The target was the CRISPR-associated endoribonuclease Cas2 from Methylococcaceae.

Target sequence: MSHSKTYLICYDIRDPKRLRRVHRVTRDFATQVQFSVFEAALKQAELDELVSQLRDLIDPEVDCIGFYSLTPECQKIQLGKSAALNGLILV

Starting antibody Fv, numbered sequentially along each chain: VH: QVQLQQSAAELARPGASVKMSCKASGYTLTNGSAHWIKQRPGQGLEWIGYIFLITGRTEYNQKFRDKTTLTADKSSSTAYMQLSSLTSEDSAVYYCARTESYLDYTLYWGQGTLVTVSA VL: QAVVTQESALTTSPGETVTLTCRSSTGADDDEHDFNWVQEKPDHLFTGLIGGDGDRIPGVPARFSGSLIGDKAALTITGAQTEDEAIYFCALRYGVSLVFGGGTKLTVL

A model of the two together, with the target as the first chain:
């Protein structure tokens, strides 16, 4: 059985139209934590699919997207108001 | 071209469960999401929840969280909704509304599944 | 949380232009908000009209158009026809959730 890993996904997209498209793709795979910051539990094949979809949307000369795996033991601290489009609070 | 086929009408007794399906054809929705919507006679539309077929990720309207289980079979492009502990308040038409692809902002609607709960 | 508000009813005549509006309690922020328009005809026949980017869904007659006017989403029917008599729902995509308006009953006399 394939296992999921937890990823933090962060992006800086310079064009408003591309930003909307990146956001709309990412919100299906992941839970929003802040503007342009998401957390996802993904199997490797699902991550590969997300990366493939996002690569087609960005302008690599000016945009960036980072994918950072988190260990199960990672400490999470959040201060202030979250970007709560889904009412999400990190647990 | 997207075609959605929802399962047949259900007649159930209070306390029972029903499971309905929403199958897409045309090879285009394996990467999409399915939303489920409730409409009672003369009422507006209520969003029940959503499932992303690629990952199985779900989100529920809190009102329906204890009532509803969403699942999917990506290989057949079929989304499922199970309603449990049925009451007369669950009598309604239930619609599946699906996206065509991950870049598609369009929702395609199924024909609806009528659920009737009677003693 | 979000509330989507629509006119309850509008009346028009064949050939006239009519505009239906839709407003979210959270405002019209294009980054997070997309408004979809859907038509309900008798016998619970739902047909998507306008997608989240304001584009007409393939197969929808050209008289239907979507736009933003200030903080409201708008559905405009240019040259209304008698078959356009229906209930029109606005759906806001809020994150992955859908929030529906109460629907606008359009009468074409």
């Amino acid at each position: 059985m394939s296992h999921s890993k937890t990823y933090l996904i962060c992006y800086d997209i310079r064009d408003p139209k591309r930003l909307r498209r990146v956001h709309r793709v990412t919100r299906d795979f992941a839970t929003q934590v802040q503007f342009s910051v998401f957390e996802a539990a993904l199997k490797q094949a699902e991550l590969d699919e997300l990366v493939s979809q996002l690569r087609d949307l960005i302008d690599p000369e000016v945009d960036c997207i980072g994918f950072y795996s988190l260990t199960p033991e990672c400490q999470k601290i959040q201060l202030g108001k979250s970007a709560a489009l889904n009412g999400l609070i990190l647990v | 071209q997207v075609q959605l086929q929802q399962s047949a009408a259900e007649l159930a007794r209070p306390g029972a469960s029903v499971k309905m399906s929403c199958k897409a054809s045309g090879y285009t929705l394996t990467n999409g999401s399915a939303h489920w919507i409730k409409q009672r006679p003369g009422q507006g539309l209520e969003w029940i929840g959503y499932i992303f077929l690629i990952t199985g990720r779900t989100e529920y309207n809190q009102k329906f969280r204890d009532k509803t289980t969403l699942t999917a079979d990506k290989s057949s492009s079929t989304a499922y909704m199970q309603l449990s502990s049925l009451t007369s308040e669950d009598s309604a038409v239930y619609y599946c509304a699906r996206t065509e692809s991950y870049l598609d902002y369009t929702l395609y609607w199924g024909q609806g599944t009528l659920v009737t709960v009677s003693a | 949380q979000a509330v989507v508000t629509q006119e309850s009813a509008l009346t028009t005549s064949p050939g006239e232009t009519v505009t239906l509006t839709c407003r979210s309690s959270t405002g019209a922020d294009d980054d997070e908000h997309d408004f979809n328009w859907v038509q309900e005809k008798p016998d619970h026949l739902f047909t998507g009209l306008i997608g989240g980017d304001g584009d007409r869904i393939p197969g929808v007659p050209a008289r239907f158009s979507g736009s933003l006017i200030g903080d409201k989403a708008a559905l405009t029917i240019t040259g209304a026809q008698t078959e356009d008599e229906a209930i029109y729902f606005c759906a806001l995509r809020y994150g992955v959730s859908l929030v529906f308006g109460g629907g606008t009953k359009l009468t074409v006399l």

All structures and binding effects described here were predicted by a model, not measured in a laboratory.

## Round 1: Hydrophobic exchanges

The starting design, the first reference, received heavy-chain F52W and L103F and light-chain Y94I. F52 had rested against target D28 and F29, L103 against target L57, and Y94 against target L85. The set was predicted to be severely damaging and was discarded. No reliable binding arrangement emerged; the larger rings may have crowded the interface.

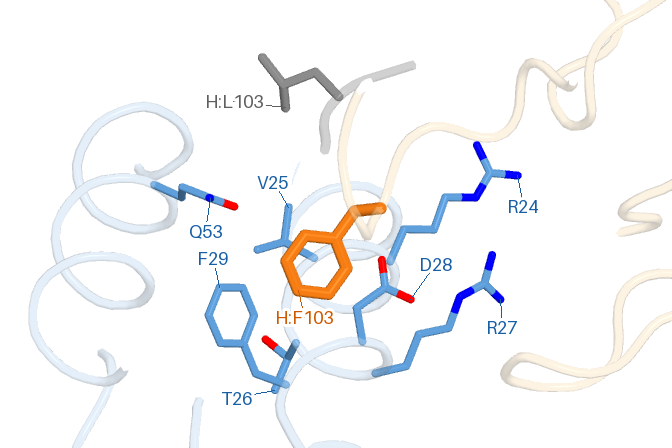
Heavy-chain L103F overlaid on the reference pose near target R24, V25 and Q53, with the old side chain gray, the new one orange and the target blue. The close-ups each come from a single predicted structure, whose polar contacts are dashed; the text follows the consensus of the predictions, so the two can differ.

## Round 2: Three charged positions

Heavy-chain R57Q replaced an arginine hydrogen-bonded to target T31 and the backbone of target R27 and A30. Light-chain D53E lengthened an acid paired with target R20 and R24, while light-chain R93Q removed a positive charge near target R27. Strong destabilization was predicted, and the reference stood. The antibody could not be placed with confidence, so disturbed polar contacts perhaps outweighed any relief of repulsion.

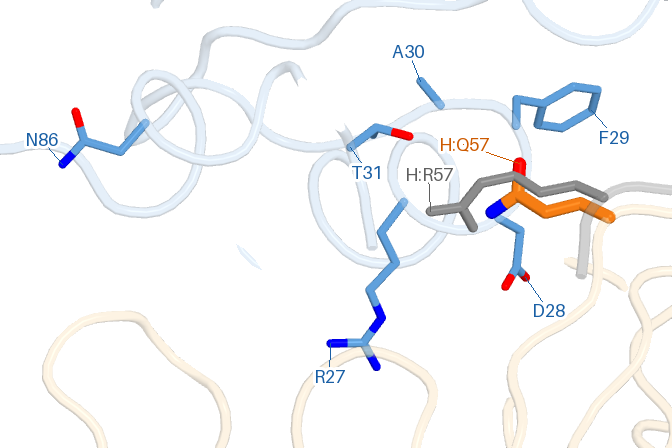
Heavy-chain R57Q beside target R27, A30 and T31.

## Round 3: Branched side chains

Heavy-chain F52I and L103V altered the contacts with target D28, F29 and L57, and light-chain G52L enlarged a residue that grazed target R24. The combination was predicted to be highly damaging and was dropped. Its pose was uncertain, leaving lost aromatic packing as only one possible cause.

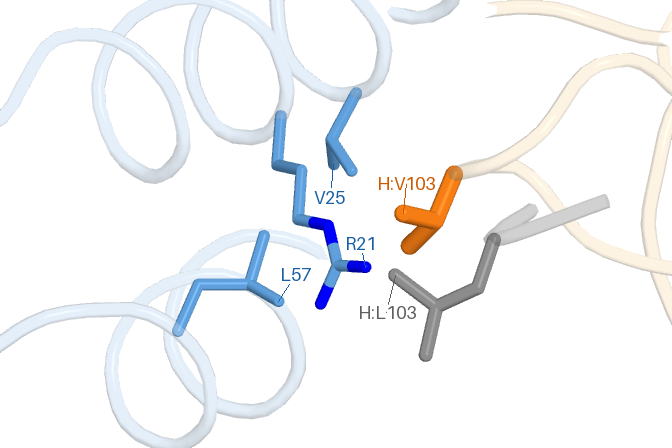
Heavy-chain L103V with target R21, V25 and L57.

## Round 4: Smaller side chains

Heavy-chain R57K changed the donor to target R27, A30 and T31, and heavy-chain Y102A removed a ring lying against target V25 and Q53. Light-chain D34S replaced an acid paired with target R24 and R27. Together they were predicted to be advantageous, and the variant became the reference.

Heavy-chain K57 kept the backbone bond to target R27 and touched target D28, while heavy-chain A102 and L103 both met target V25. Light-chain S34 only brushed target R24, but light-chain E32 gained a salt bridge to target R27, which may have compensated.

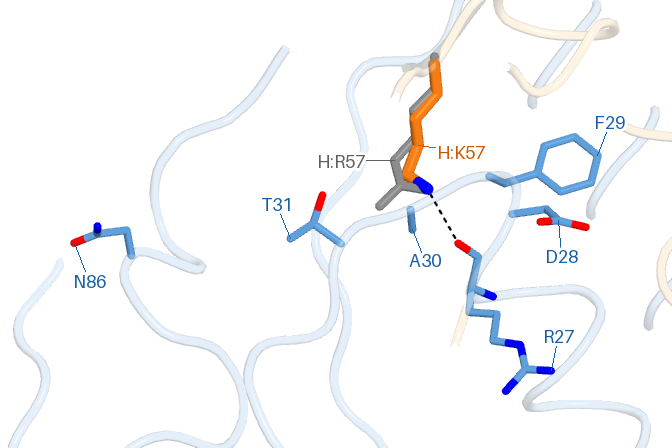
Heavy-chain R57K near target R27, D28 and A30.

## Round 5: Less polar residues

Light-chain D31L replaced an aspartate in marginal contact with target R20. Heavy-chain T99V and light-chain Y94F changed residues with no persistent target contact. This set was predicted to stabilize the complex and was carried forward.

Light-chain L31 settled against target L19, R20, H23 and F35, while the other two stayed disengaged. The pose shifted: heavy-chain S101 hydrogen-bonded to target D28, heavy-chain A102 to target R24 and heavy-chain K57 to target A30, although some packing against target V25 and F29 disappeared. Leucine plausibly suited the rings and aliphatic carbons around it, but its contribution was not isolated.

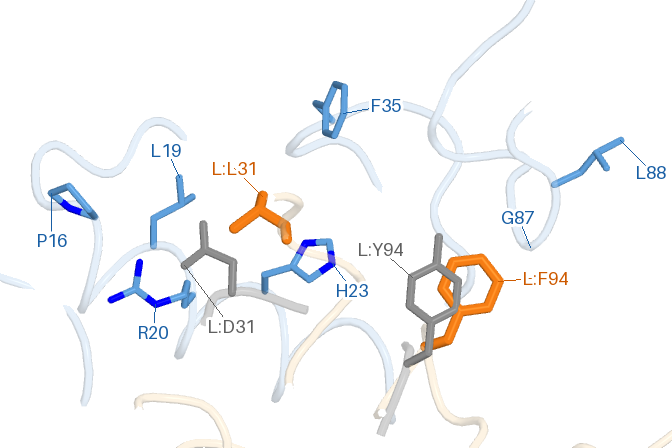
Light-chain D31L and Y94F with target L19, R20, H23 and F35.

## Round 6: Light-chain loops

Light-chain D30V, S34G, G52S and F94Y came together. S34 and G52 had skimmed target R24; the others had no steady partner. The mutations were predicted to be damaging and were not kept. Light-chain G34 lost its faint contact and S52 retained one, differences too small to explain the result.

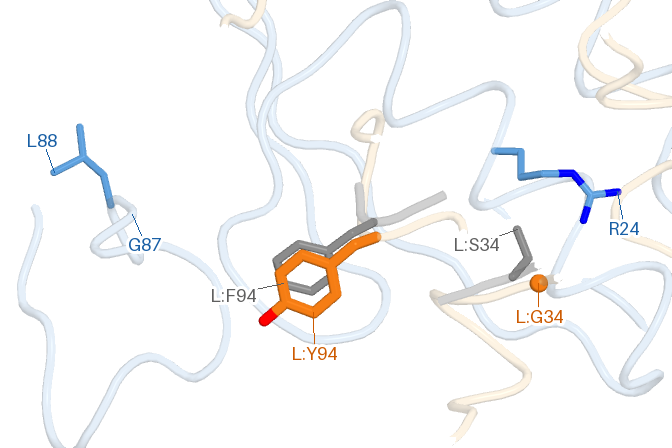
Light-chain F94Y and S34G with target R24, G87 and L88.

## Round 7: An aromatic and three polar residues

Heavy-chain F52Q, S101G and D104E joined light-chain D55N. F52 had covered target D28 and F29, S101 had hydrogen-bonded to target D28, D104 had leaned on target R24, and D55 had grazed target K17. The model predicted severe destabilization, so the reference remained. No dependable pose was found, possibly because two partners of target D28 were removed at once.

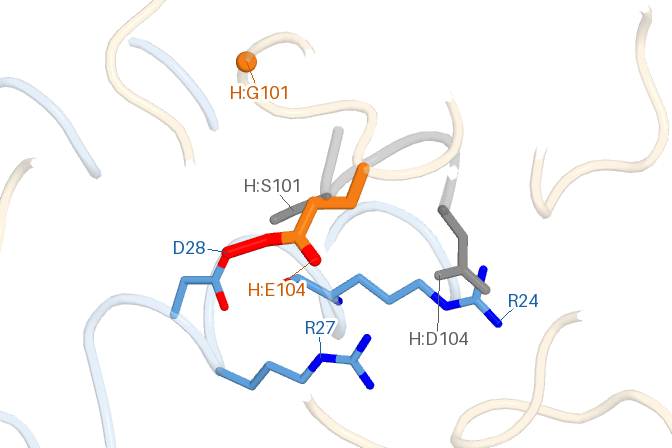
Heavy-chain D104E and S101G near target R24, R27 and D28.

## Round 8: An arginine and a shorter acid

Heavy-chain L103R changed a residue lying against target R21, and light-chain E32D shortened the partner of target H23 and R27. Heavy-chain T106F and light-chain F94Y affected positions without steady contacts. The set was predicted to be tolerated, with no clear change, and was not adopted.

Heavy-chain R103 still met target R21 despite their like charges. Light-chain D32 kept the hydrogen bond to target H23 but lost the bridge to R27. New bonds from light-chain G52 to target R24 and light-chain D55 to target R21 may have balanced that loss.

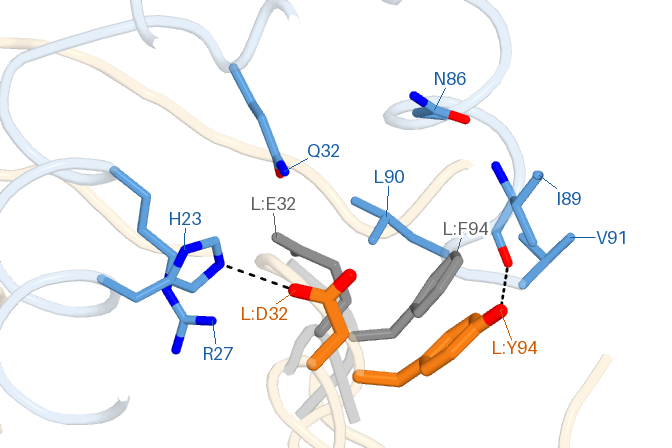
Light-chain E32D and F94Y with target H23, R27 and I89.

## Round 9: Added charges

Heavy-chain S101R replaced a hydrogen-bond partner of target D28, light-chain L31D replaced the leucine against target L19, R20, H23 and F35, and light-chain F94S changed an unengaged residue. Predicted to be strongly damaging, they were set aside.

Light-chain D31 made only glancing contacts. Heavy-chain R101 reached target E49 and Q53 instead of D28, and heavy-chain A102 lost target R24 and L57. The new salt bridge to target E49 apparently could not repay the lost packing and hydrogen bonds.

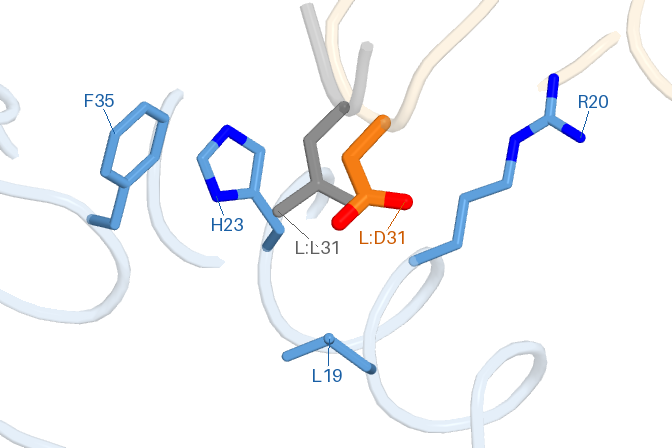
Light-chain L31D facing target L19, R20, H23 and F35.

## Round 10: Tyrosine, histidine and aspartate

Heavy-chain Y50I removed a hydrogen-bond partner of target D28, and light-chain D53T removed the acid bridging target R20 and R24. Light-chain H33D altered a residue with no lasting contact. A large destabilization was predicted, and the reference was retained. The variant had no trustworthy pose; losing two polar anchors was a likely reason.

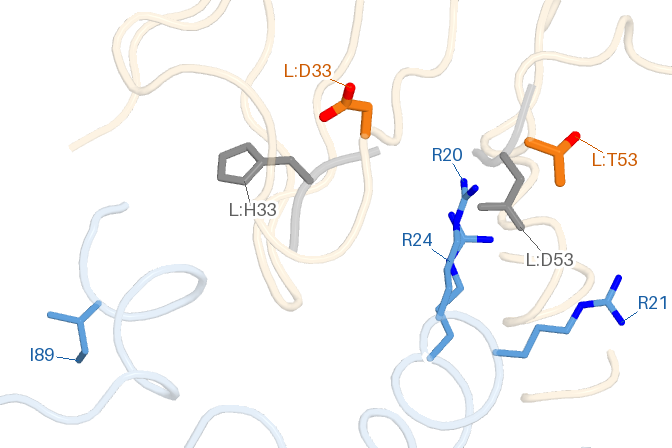
Light-chain D53T and H33D with target R20, R21 and R24.

## Round 11: Rings in place of acids

Heavy-chain I54L and D104Y changed residues touching target F29 and R24, respectively, while light-chain E32F replaced the glutamate bonded to target H23 and R27. The trio was predicted to be very damaging and was rejected.

Heavy-chain L54 touched target F29 and E49, but heavy-chain Y104 disengaged, and its neighbours A102 and L103 lost contacts. Light-chain F32 lay against target H23 and F35, probably a poor substitute for the polar bonds.

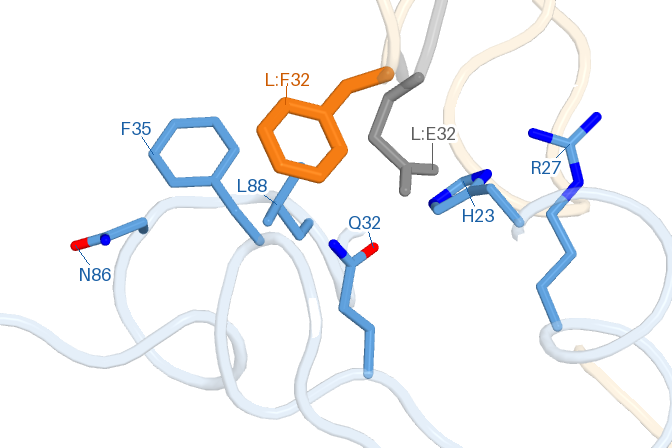
Light-chain E32F near target H23, R27 and F35.

## Round 12: First and third heavy-chain loops

Heavy-chain N31S, G32Y, S33E and L103R were combined. N31 had hydrogen-bonded to target Q53, L103 had touched target R21, and the other two had no steady contacts. The prediction was advantageous, making this the reference.

Heavy-chain S31 lost contact, and Y32 merely brushed target E49 and Q53. Heavy-chain E33 pressed against target D28 and heavy-chain R103 against target R21, both like-charge pairs. These contacts did not readily explain the gain.

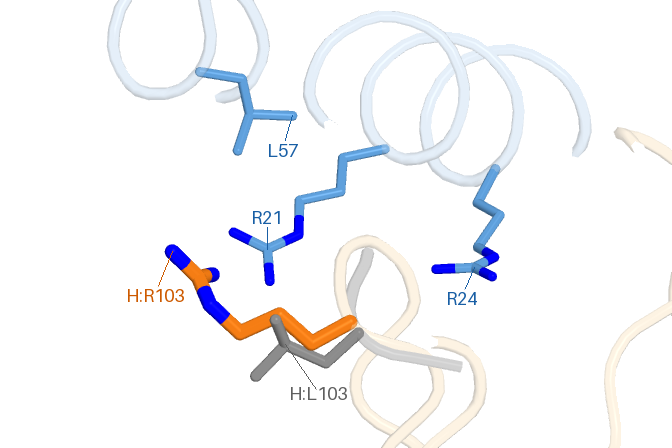
Heavy-chain L103R with target R21, R24 and L57.

## Round 13: Around target R27 and D28

Heavy-chain E33L and F52Q changed two neighbours of target D28, the latter also touching target F29. Light-chain V96I enlarged a residue against target R27. They were predicted to destabilize the complex greatly and were abandoned.

The new residues still met target D28 or R27, but heavy-chain Q52 missed target F29, and heavy-chain Y50 lost its bond to target D28. The phenylalanine may have both supplied packing and held that tyrosine in place.

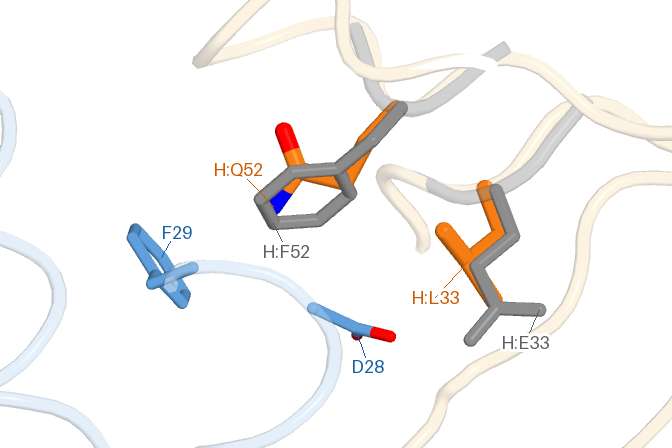
Heavy-chain F52Q and E33L beside target D28 and F29.

## Round 14: Second heavy-chain loop

Heavy-chain F52I, T55Q and K57N altered, respectively, packing against target D28 and F29, contact with target E46, and bonds to the backbone of target R27 and A30. Severe damage was predicted, leaving the reference unchanged.

Heavy-chain I52 touched only target D28, Q55 took up target F29, and N57 lost contact. Heavy-chain Y50 again lost its hydrogen bond. Fresh bonds to target E49 and K17 seemingly could not replace the ring and the lysine's reach.

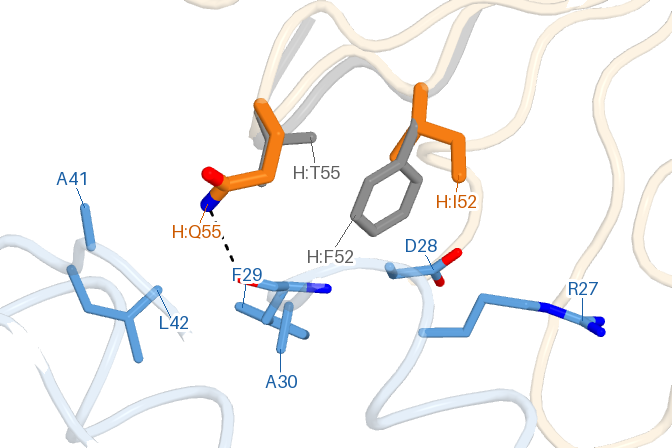
Heavy-chain T55Q and F52I near target D28 and F29, with the old binder overlaid on the new pose.

## Round 15: Arginine, phenylalanine and proline

Heavy-chain A102R replaced an alanine that touched target L57 and bonded through its backbone to target R24. Light-chain E32F and V96P changed two partners of target R27, the first also bonded to target H23. The set was predicted to be highly damaging and was not retained.

Heavy-chain R102 met target V25 and L57 without the backbone bond. Light-chain P96 stayed against target R27, while light-chain F32 again traded polar bonds for packing with target H23 and F35. Those losses probably outweighed a new bridge from heavy-chain D104 to target R24.

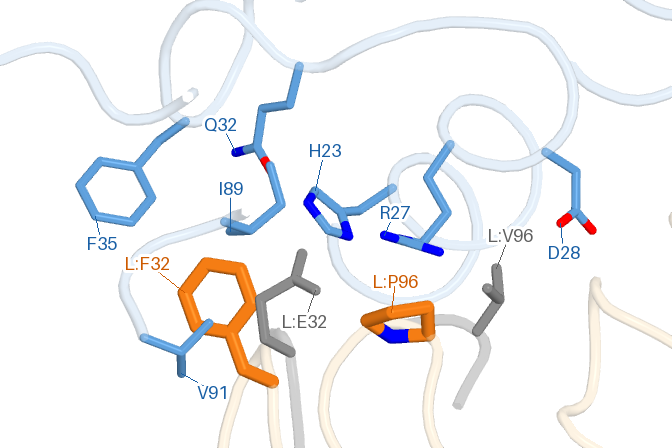
Light-chain E32F and V96P with target H23, R27 and F35.

## The resulting design

The round 12 design, which also carried the mutations of rounds 4 and 5, was the best overall and was predicted to form a far more favorable complex than the starting antibody.

Its sequence: VH: QVQLQQSAAELARPGASVKMSCKASGYTLTSYEAHWIKQRPGQGLEWIGYIFLITGKTEYNQKFRDKTTLTADKSSSTAYMQLSSLTSEDSAVYYCARVESARDYTLYWGQGTLVTVSA VL: QAVVTQESALTTSPGETVTLTCRSSTGADDLEHSFNWVQEKPDHLFTGLIGGDGDRIPGVPARFSGSLIGDKAALTITGAQTEDEAIYFCALRFGVSLVFGGGTKLTVL

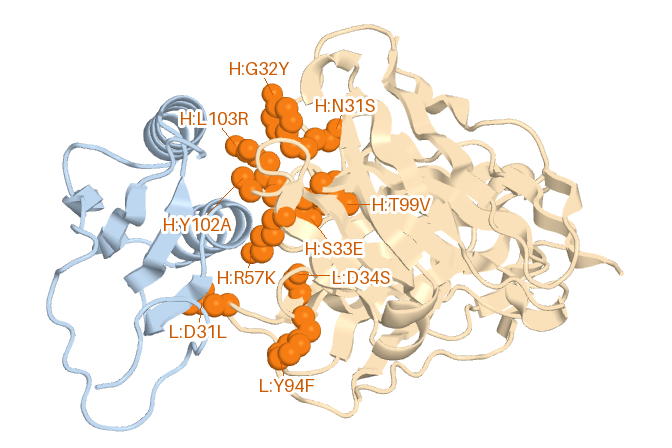
The whole final complex, with the target pale blue, the binder pale orange and the mutated side chains as orange spheres.

## What the predictions favored

Because mutations came in groups, preferences at single positions remained inferences. Along the target's basic helix, the predictions favored light-chain acids: D53 facing target R20, R21 and R24, flanked by light-chain D29 and D55, and a glutamate at light-chain 32 long enough to reach target H23 and R27. The adjoining patch of target L19, H23 and F35 suited a hydrophobic leucine at light-chain 31.

Around target D28 and F29, they favored an aromatic heavy-chain F52, hydrogen bonds from heavy-chain Y50 and S101, and a long donor such as heavy-chain K57 for the nearby target backbone. A small heavy-chain A102 accompanied the backbone bond to target R24.

The changes to avoid were those found in sets predicted to be strongly damaging: replacing heavy-chain Y50 or F52, placing arginine at heavy-chain 101 or 102, altering light-chain D53, returning light-chain 31 to aspartate, or exchanging light-chain E32 for phenylalanine.